# Editing a minibinder against a bacterial DUF2384 domain-containing protein

The target, a DUF2384 domain-containing protein: MTSQAEKAAVLESYAAPADLPLTETGRVAALLGIEGEALSDVQLADRVGRGLPPEAASVLVDVLGRKNVVGPVIPEATLRRARNAGKPLSREMSERLYELVRVIDVLSRAYHGEREGIEAFLTNRHPLLENRTPLEVACSGAAGARAVLKLIRRAQAGIPV

The starting binder, 63 residues long: MDDSDSSFVKFLLKKLEKFRQDGSPEEEDPLRFALRINFPARLSPESRALYEEALRAIREARR

Backbone model:
Amino acid sequence: MTSQAEKAAVLESYAAPADLPLTETGRVAALLGIEGEALSDVQLADRVGRGLPPEAASVLVDVLGRKNVVGPVIPEATLRRARNAGKPLSREMSERLYELVRVIDVLSRAYHGEREGIEAFLTNRHPLLENRTPLEVACSGAAGARAVLKLIRRAQAGIPV
Amino acid sequence: MDDSDSSFVKFLLKKLEKFRQDGSPEEEDPLRFALRINFPARLSPESRALYEEALRAIREARR
């Protein structure tokens, strides 16, 4: 049973870090809705490579809103078809979701799960990303996601306000 | 106002209000991070004014 309140609850753990899985792999798996067992890094990579269920996009919709996900990240027809058929998403789409969720994990930790801050960062054009949005850059591939993560880490280590 | 700008303004208003009521690290950390990672030159005049107000509030609380 997945309600809108339960989807919003995914980020509540980030307000209380003691409740978060200790590893990035554990946190990312939770955000992707991969249940039931502790996964190794390789096992998670294999799950992503075989294809994630369409429900893996639900956390992104919950955090960013439908308009920022359905279309810009995953085509509506692709999402609908996978849900109706009960089939996994393609490898390419699954890897895109995985990379975005890695960014969401770091942002959620920095923002203590505050959705408005996470959304604002991901959807604003950023001068250090050549005036593209972090969402757009992270969706371009693993290197783009790495660039966004580097920006976040620099901000966490930056000069105090 | 841009949709992205609106989300940033909503976040700042919420956190600044709570930070003034409770200046705990839990309330300060996300506010400071938001101010570091966003660029005021891209904000509307209203959002930029709020950005500057938030900076002042943090500096005053540290004294």

The target site combines helices and loops. It offers nonpolar side chains such as Leu107, Phe121, Ile152 and Ala155, the rings of Tyr111 and His112, and the acidic Glu114, Glu116 and Glu119. Its loop residues include Asn124, His126, Pro127 and the stretch from Gly158 to Val161. Every residue numbered above 100 belongs to the target, and every edit is to the binder.

All structures and effects on binding here are computed predictions, with nothing measured in a laboratory. The starting binder cannot be placed reliably on the target, so its contacts are unknown. Each candidate is made from the best design so far and compared with it.

## 1. Positions 30, 33 and 34

What happens when the binder's second helix takes Pro30 to Ala, Phe33 to Tyr and Ala34 to Arg?

Result: Predicted affinity falls, and the starting design stays. The edits remove a rigid proline and add a hydroxyl and a long, charged side chain, but the pose remains too uncertain to explain the loss.

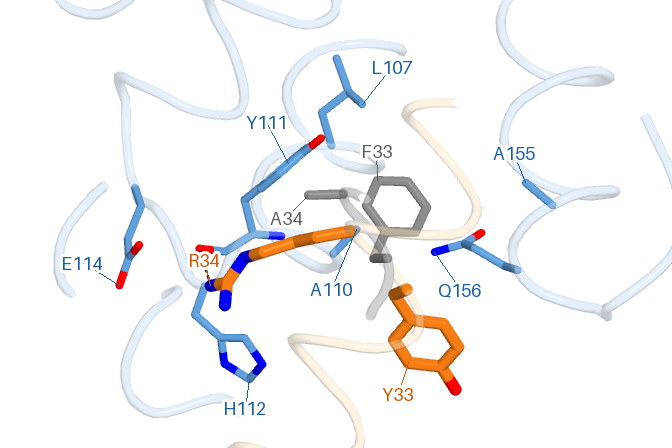
Phe33 to Tyr and Ala34 to Arg, with old side chains in gray, new ones in orange, and target residues including Leu107, Tyr111 and Ala155 in blue. Throughout, dashed lines are the polar contacts of just the one model drawn; the text goes by what most predictions agree on, which may be fewer bonds.

## 2. Positions 11 and 14

How does the first helix respond to Phe11 to Ala and Lys14 to Ala?

Result: The pair is predicted to be deleterious and is dropped. Losing an aromatic ring or a positive charge could matter, though there are no dependable contacts to consult.

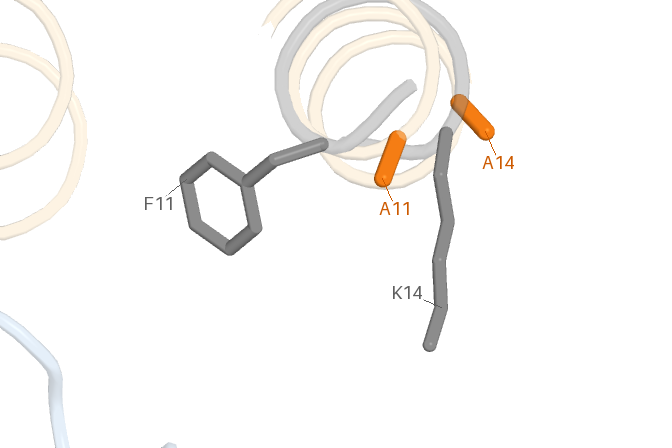
Phe11 to Ala and Lys14 to Ala, with the old binder laid onto the new pose and no target residue near enough to draw.

## 3. Positions 34 and 62

What comes of adding a charge to the second helix with Ala34 to Lys, and reversing one in the third with Arg62 to Asp?

Result: Predicted affinity falls, so neither edit is kept. The binder still has no settled placement, leaving the cause open.

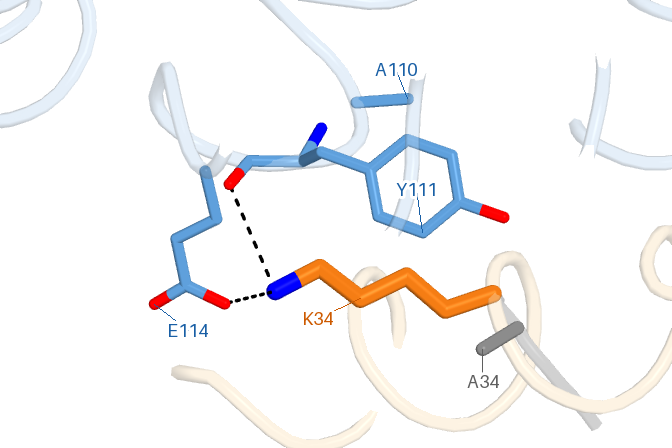
Ala34 to Lys beside target Ala110, Tyr111 and Glu114.

## 4. Positions 8 and 55

What if two hydrophobic residues shrink, through Phe8 to Leu in the first helix and Leu55 to Ser in the third?

Result: The pair is predicted to be beneficial, giving a new best design so far. The binder now has a credible pose, with Leu8 grazing target Ala120 and Asn124 and Ser55 making no consistent contact. Leucine may fit where a phenyl ring is awkward, but either edit could be responsible.

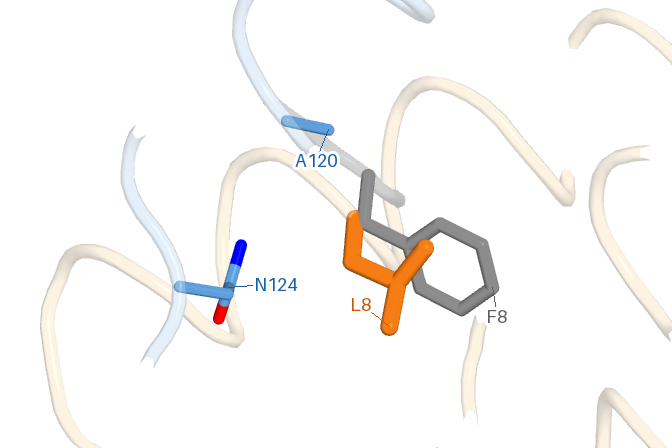
Phe8 to Leu near target Ala120 and Asn124.

## 5. Positions 11 and 36

Binder Phe11 lies against target Tyr111, Glu116 and Gly117, while Arg36 rests on Ala155 and Gly158. What do Phe11 to His and Arg36 to Gln do?

Result: Predicted affinity falls, and the candidate is set aside. The pose becomes uncertain again. A smaller, more polar ring and a shorter, uncharged side chain may cover these patches less well.

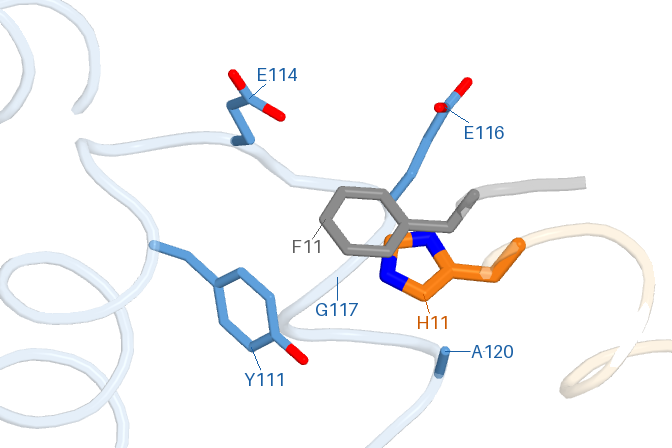
Phe11 to His with target Tyr111, Glu116 and Gly117.

## 6. Positions 37 and 39

Binder Ile37 touches target Phe121, Leu151 and Ala155, and its backbone hydrogen-bonds to His126. In the following loop, Phe39 meets Pro127 and Val161. How do Ile37 to Val and Phe39 to Tyr fare?

Result: Predicted affinity rises, and both edits carry forward. Val37 keeps the backbone bond and sits against Phe121, Ile152 and Ala155, while Tyr39 lies along His126, Pro127 and Leu128. Binder Lys14 gains a salt bridge to Glu114, although Ser4 and Glu26 lose contacts with Asn124 and His112, respectively. The smaller valine may let the helix settle differently, but its effect cannot be separated from the tyrosine's.

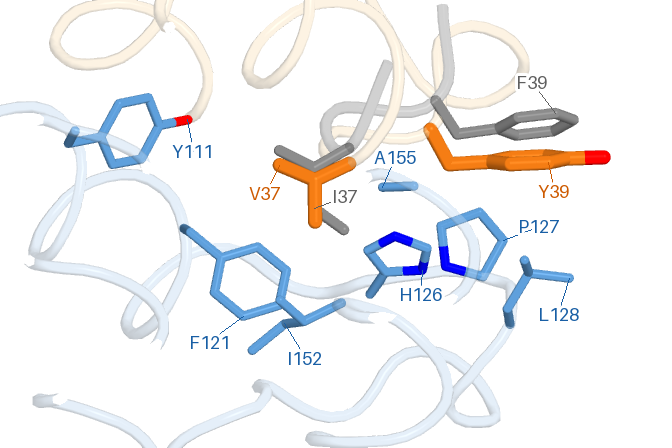
Ile37 to Val and Phe39 to Tyr among target Phe121, His126, Pro127 and Ile152.

## 7. Positions 11, 15 and 32

Binder Phe11 covers target Tyr111, Glu116 and Gly117, Lys15 forms a salt bridge with Glu114, and Arg32 has no regular partner. What follows from Phe11 to Arg, Lys15 to Asn and Arg32 to Thr?

Result: Predicted affinity falls sharply, and the edits are discarded. No reliable pose remains, plausibly because the first helix gives up aromatic packing and a charge pair together.

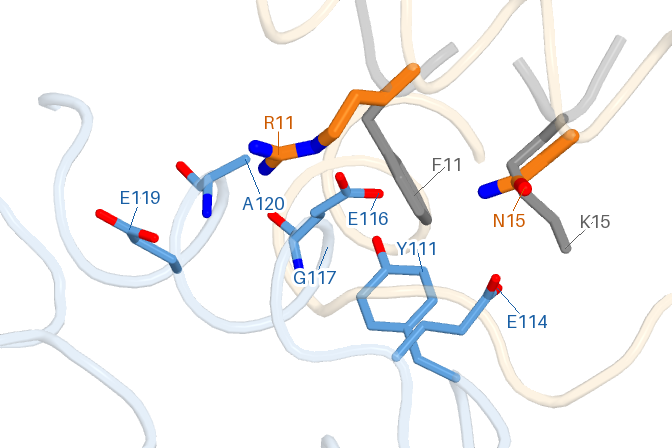
Phe11 to Arg and Lys15 to Asn, laid onto the earlier design's pose near target Tyr111, Glu114 and Glu116.

## 8. Positions 32 and 62

Neither Arg32 nor Arg62 of the binder consistently touches the target. Do Arg32 to Phe and Arg62 to Tyr make a difference?

Result: They are predicted to be strongly deleterious and are not kept. The placement turns unreliable, which direct contacts do not explain. Trading two charges for aromatic rings might disturb the binder's fold or weaken its attraction to the acidic site.

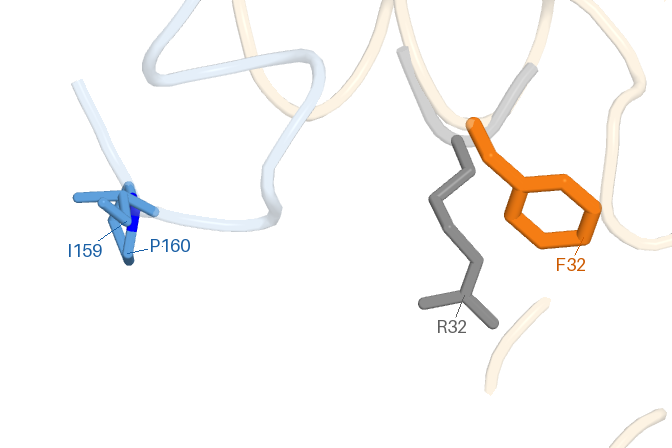
Arg32 to Phe near target Ile159 and Pro160.

## 9. Positions 32, 36 and 37

Binder Arg36 hydrogen-bonds to the backbone of target Ala155, Val37 nestles against Phe121, Ile152 and Ala155, and Arg32 has no steady partner. What is the effect of Arg32 to Leu, Arg36 to Glu and Val37 to Trp?

Result: Predicted affinity falls steeply, leaving the best design so far unchanged. The pose is no longer well defined. Glutamate cannot replace arginine as a hydrogen-bond donor, and tryptophan may be too large for valine's place.

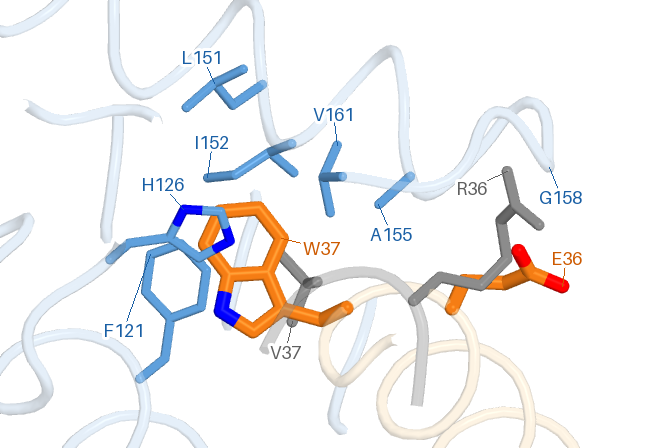
Val37 to Trp and Arg36 to Glu with target Phe121, Ile152, Ala155 and Gly158.

## 10. Positions 4, 5 and 30

Binder Ser4 brushes target Asn124, Asp5 makes no lasting contact, and Pro30 leans on Tyr111. What happens with Ser4 to Asn, Asp5 to Glu and Pro30 to Lys?

Result: The set is predicted to be beneficial and is adopted. Asn4 hydrogen-bonds to the backbone of Thr123, and both Asn4 and Glu5 make backbone hydrogen bonds to Asn124. Lys30 lies against Tyr111 and His112 and pairs with Glu114, which loses its salt bridge to binder Lys14. Binder Glu26 gains a hydrogen bond to His112. The gain may come from polar contacts at either target loop.

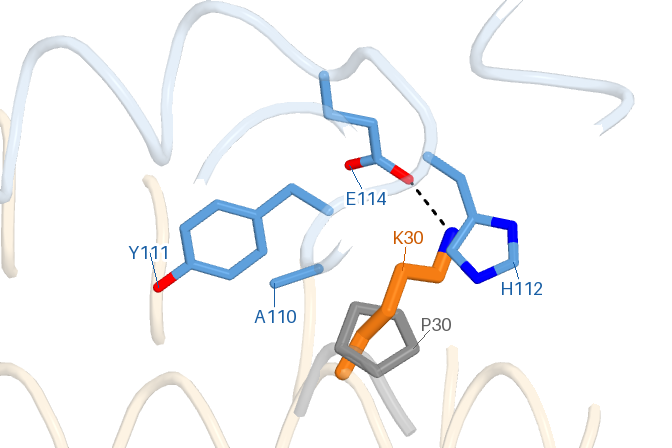
Pro30 to Lys beside target Tyr111, His112 and Glu114.

## 11. Positions 26 and 33

Binder Glu26 hydrogen-bonds to target His112, and Phe33 contacts Leu107, Ala110, Tyr111, Ile152, Ala155 and Gln156. How does the design take Glu26 to Asp and Phe33 to Val?

Result: A large fall in predicted affinity rules the pair out. The binder cannot be placed with confidence. Valine probably cannot span the broad patch that the ring covers, and the shorter aspartate may also miss His112.

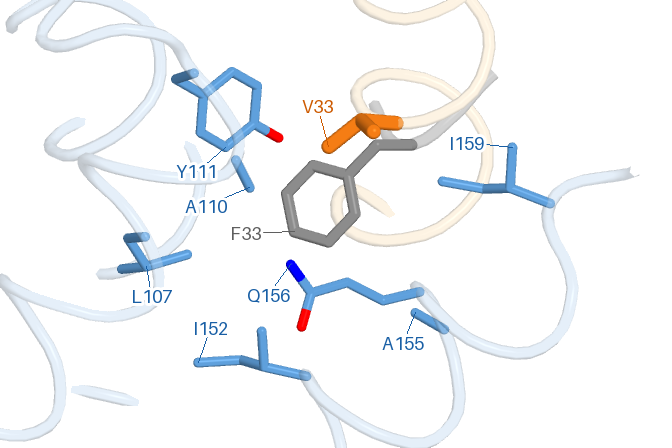
Phe33 to Val among target Leu107, Tyr111, Ile152 and Ala155.

## 12. Positions 30, 34 and 42

Binder Lys30 touches target Tyr111 and His112 and pairs with Glu114, Ala34 sits against Tyr111, and loop residue Arg42 has no stable contact. What do Lys30 to Tyr, Ala34 to Trp and Arg42 to Ile bring?

Result: The combination is predicted to be highly deleterious and is dropped. With no trustworthy pose, one possible reason is that two bulky rings crowd the helix face that meets Tyr111.

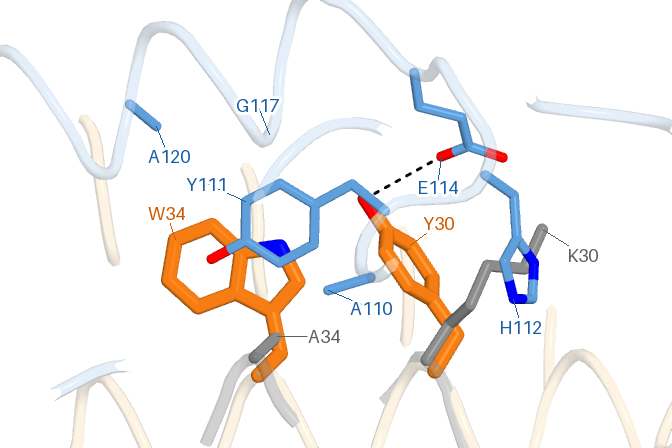
Lys30 to Tyr and Ala34 to Trp near target Tyr111, His112 and Glu114.

## 13. Positions 26 and 37

Binder Glu26 bonds to target His112, while Val37 meets Phe121, Ile152 and Ala155 and bonds through its backbone to His126. What about Glu26 to Thr and Val37 to Phe?

Result: Predicted affinity falls, and neither edit stays. Both new residues keep the packing partners but lose the hydrogen bonds, and the binder's N-terminal contacts shift from Thr123 toward Arg125. The larger ring may hold the backbone away from His126.

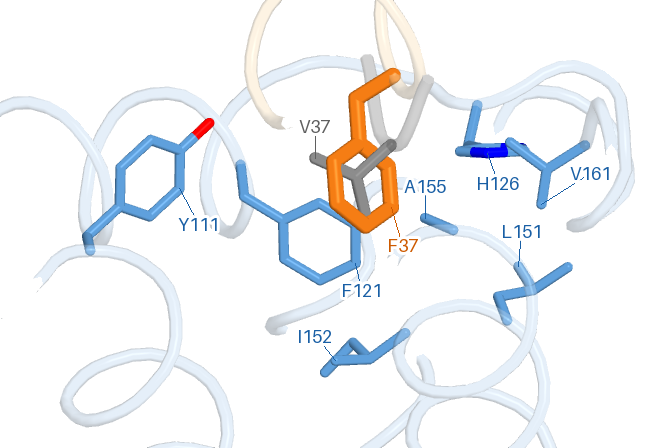
Val37 to Phe with target Phe121, His126, Ile152 and Ala155.

## 14. Positions 7 and 55

Binder Ser7 and Ser55 both lack a consistent target contact. What changes with Ser7 to Lys and Ser55 to Arg?

Result: Predicted affinity rises, making this the best design so far. Lys7 forms a salt bridge with Glu119, while Arg55 finds no regular partner. Binder Tyr39 gains packing with Leu128 and Val161, as does Arg42 with Pro127, but Glu26 lets go of His112. The new charge pair is a likely contributor, though it is not tested alone.

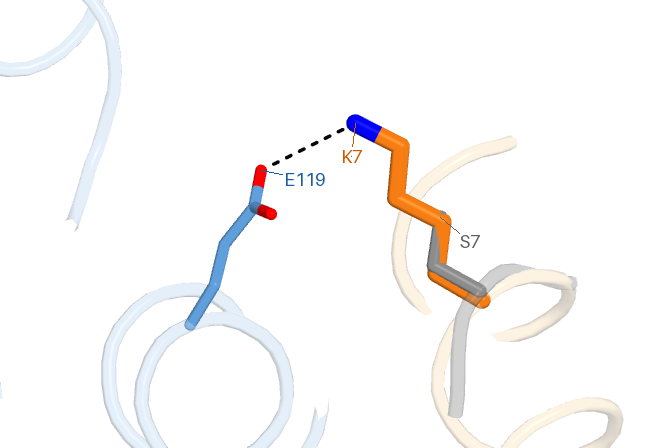
Ser7 to Lys beside target Glu119.

## 15. Positions 30, 32 and 40

Binder Lys30 now rests on target His112, and neither Arg32 nor Pro40 holds a steady contact. Where do Lys30 to Ala, Arg32 to Ala and Pro40 to Asn lead?

Result: Together they are predicted to be beneficial, and all are retained. Asn40 touches Pro127 and Val161 and hydrogen-bonds to the Val161 backbone. Ala30 only skims Ala110, Tyr111 and His112, and Ala32 has no partner. Binder Glu26 regains a backbone bond to His112, while Val37 loses touch with Ile152 and Ala155. The new attachment through the loop may outweigh the lost packing.

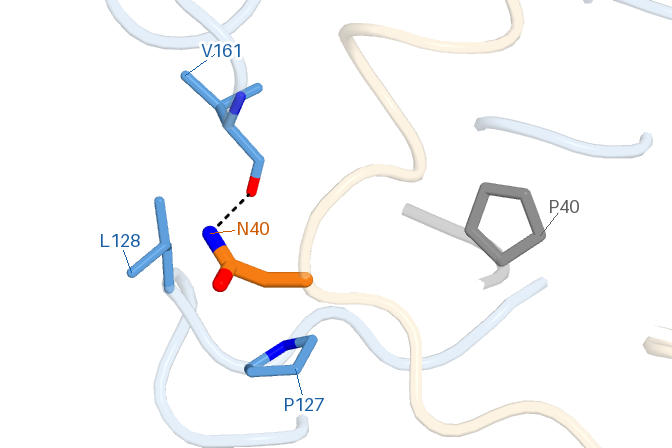
Pro40 to Asn near target Pro127, Leu128 and Val161, with the old binder laid onto the new pose.

## 16. Positions 12, 30 and 43

Binder Ala30 lightly touches target Ala110, Tyr111 and His112, whereas Leu12 and Leu43 make no lasting contact. How do Leu12 to Gly, Ala30 to Lys and Leu43 to Phe turn out?

Result: Predicted affinity falls a long way, and the candidate is discarded. Lys30 pairs with Glu114 as binder Lys14 loses that partner, and Asn4 loses its backbone bond to Asn124. Gly12 and Phe43 stay off the interface. Since Lys30 appears in an earlier gain, suspicion falls more on the binder's fold, where glycine may loosen the first helix.

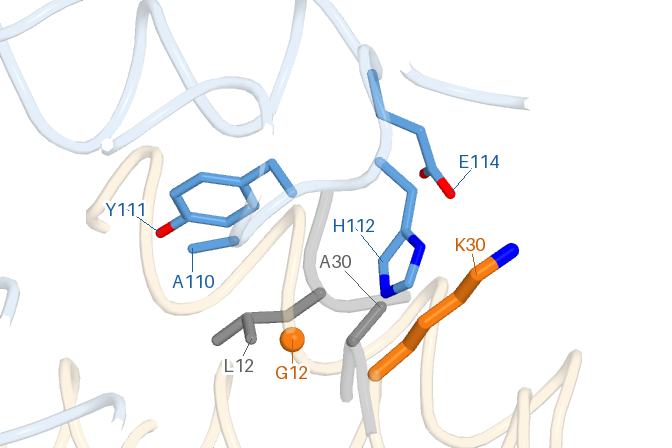
Ala30 to Lys and Leu12 to Gly, with target Tyr111, His112 and Glu114.

## 17. Positions 30 and 34

Binder Ala30 grazes the surface around target Tyr111, and Ala34 rests on that tyrosine. What is the effect of Ala30 to Leu and Ala34 to Lys?

Result: The pair is predicted to be strongly deleterious, so both alanines stay. The pose is again uncertain. Every candidate that enlarges Ala34 has lost ground, suggesting little room there, although each carries other edits too.

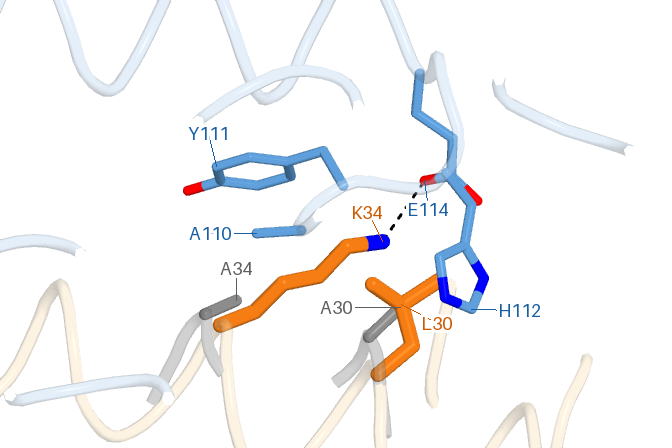
Ala30 to Leu and Ala34 to Lys beside target Ala110, Tyr111 and His112.

## 18. Positions 12 and 36

Binder Arg36 lies along target Ala155, Gly158 and Pro160 and hydrogen-bonds to the backbones of Ala155 and Val161. Leu12 has no steady contact. What follows from Leu12 to Gly and Arg36 to Leu?

Result: Predicted affinity falls sharply, and the edits are dropped. Leu36 touches Ala155 and Ile159 but makes neither hydrogen bond, and Gly12 remains off the interface. The lost bonds, a more flexible first helix, or both could be responsible.

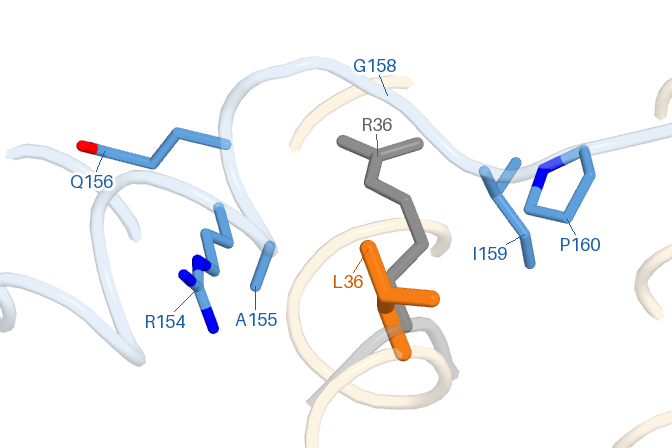
Arg36 to Leu with target Ala155, Gly158, Ile159 and Pro160.

## What this target wants from a binder

The overall best is candidate 15, which also inherits edits from candidates 4, 6, 10 and 14. Its predicted affinity is far above the starting design's, and its interface is modelled with confidence.

Its sequence: MDDNESKLVKFLLKKLEKFRQDGSPEEEDALAFALRVNYNARLSPESRALYEEARRAIREARR

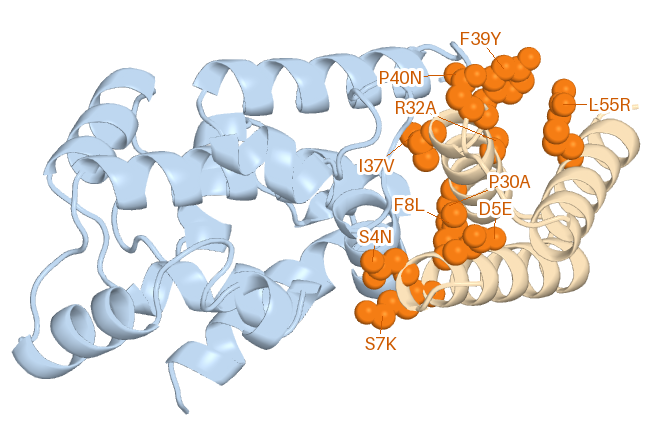
The final complex, with the target in pale blue, the binder in pale orange and side chains that differ from the start as orange spheres.

The predictions favor phenylalanine at binder positions 11 and 33. Both rings meet target Tyr111, and Phe33 extends across Leu107, Ile152 and Ala155. Nearby, they favor compact side chains: Ala34 against Tyr111, and Val37 against Phe121 with its backbone bonded to His126.

Around this core, the favored design sets binder Lys7 against target Glu119, Lys14 against Glu114 and Glu116, and Lys15 against Glu114. Polar residues hold the target's backbone, with Asn4 at Thr123, Arg36 at Ala155 and Val161, and Asn40 at Val161. Binder Leu8 adds packing on Ala120, as does Tyr39 on Pro160 and Val161.

Because the edits come in groups, these preferences are inferences. The predictions argue against replacing Phe11, Phe33 or Arg36, enlarging Ala34, putting an aromatic ring at position 37, or placing glycine at position 12 in the first helix.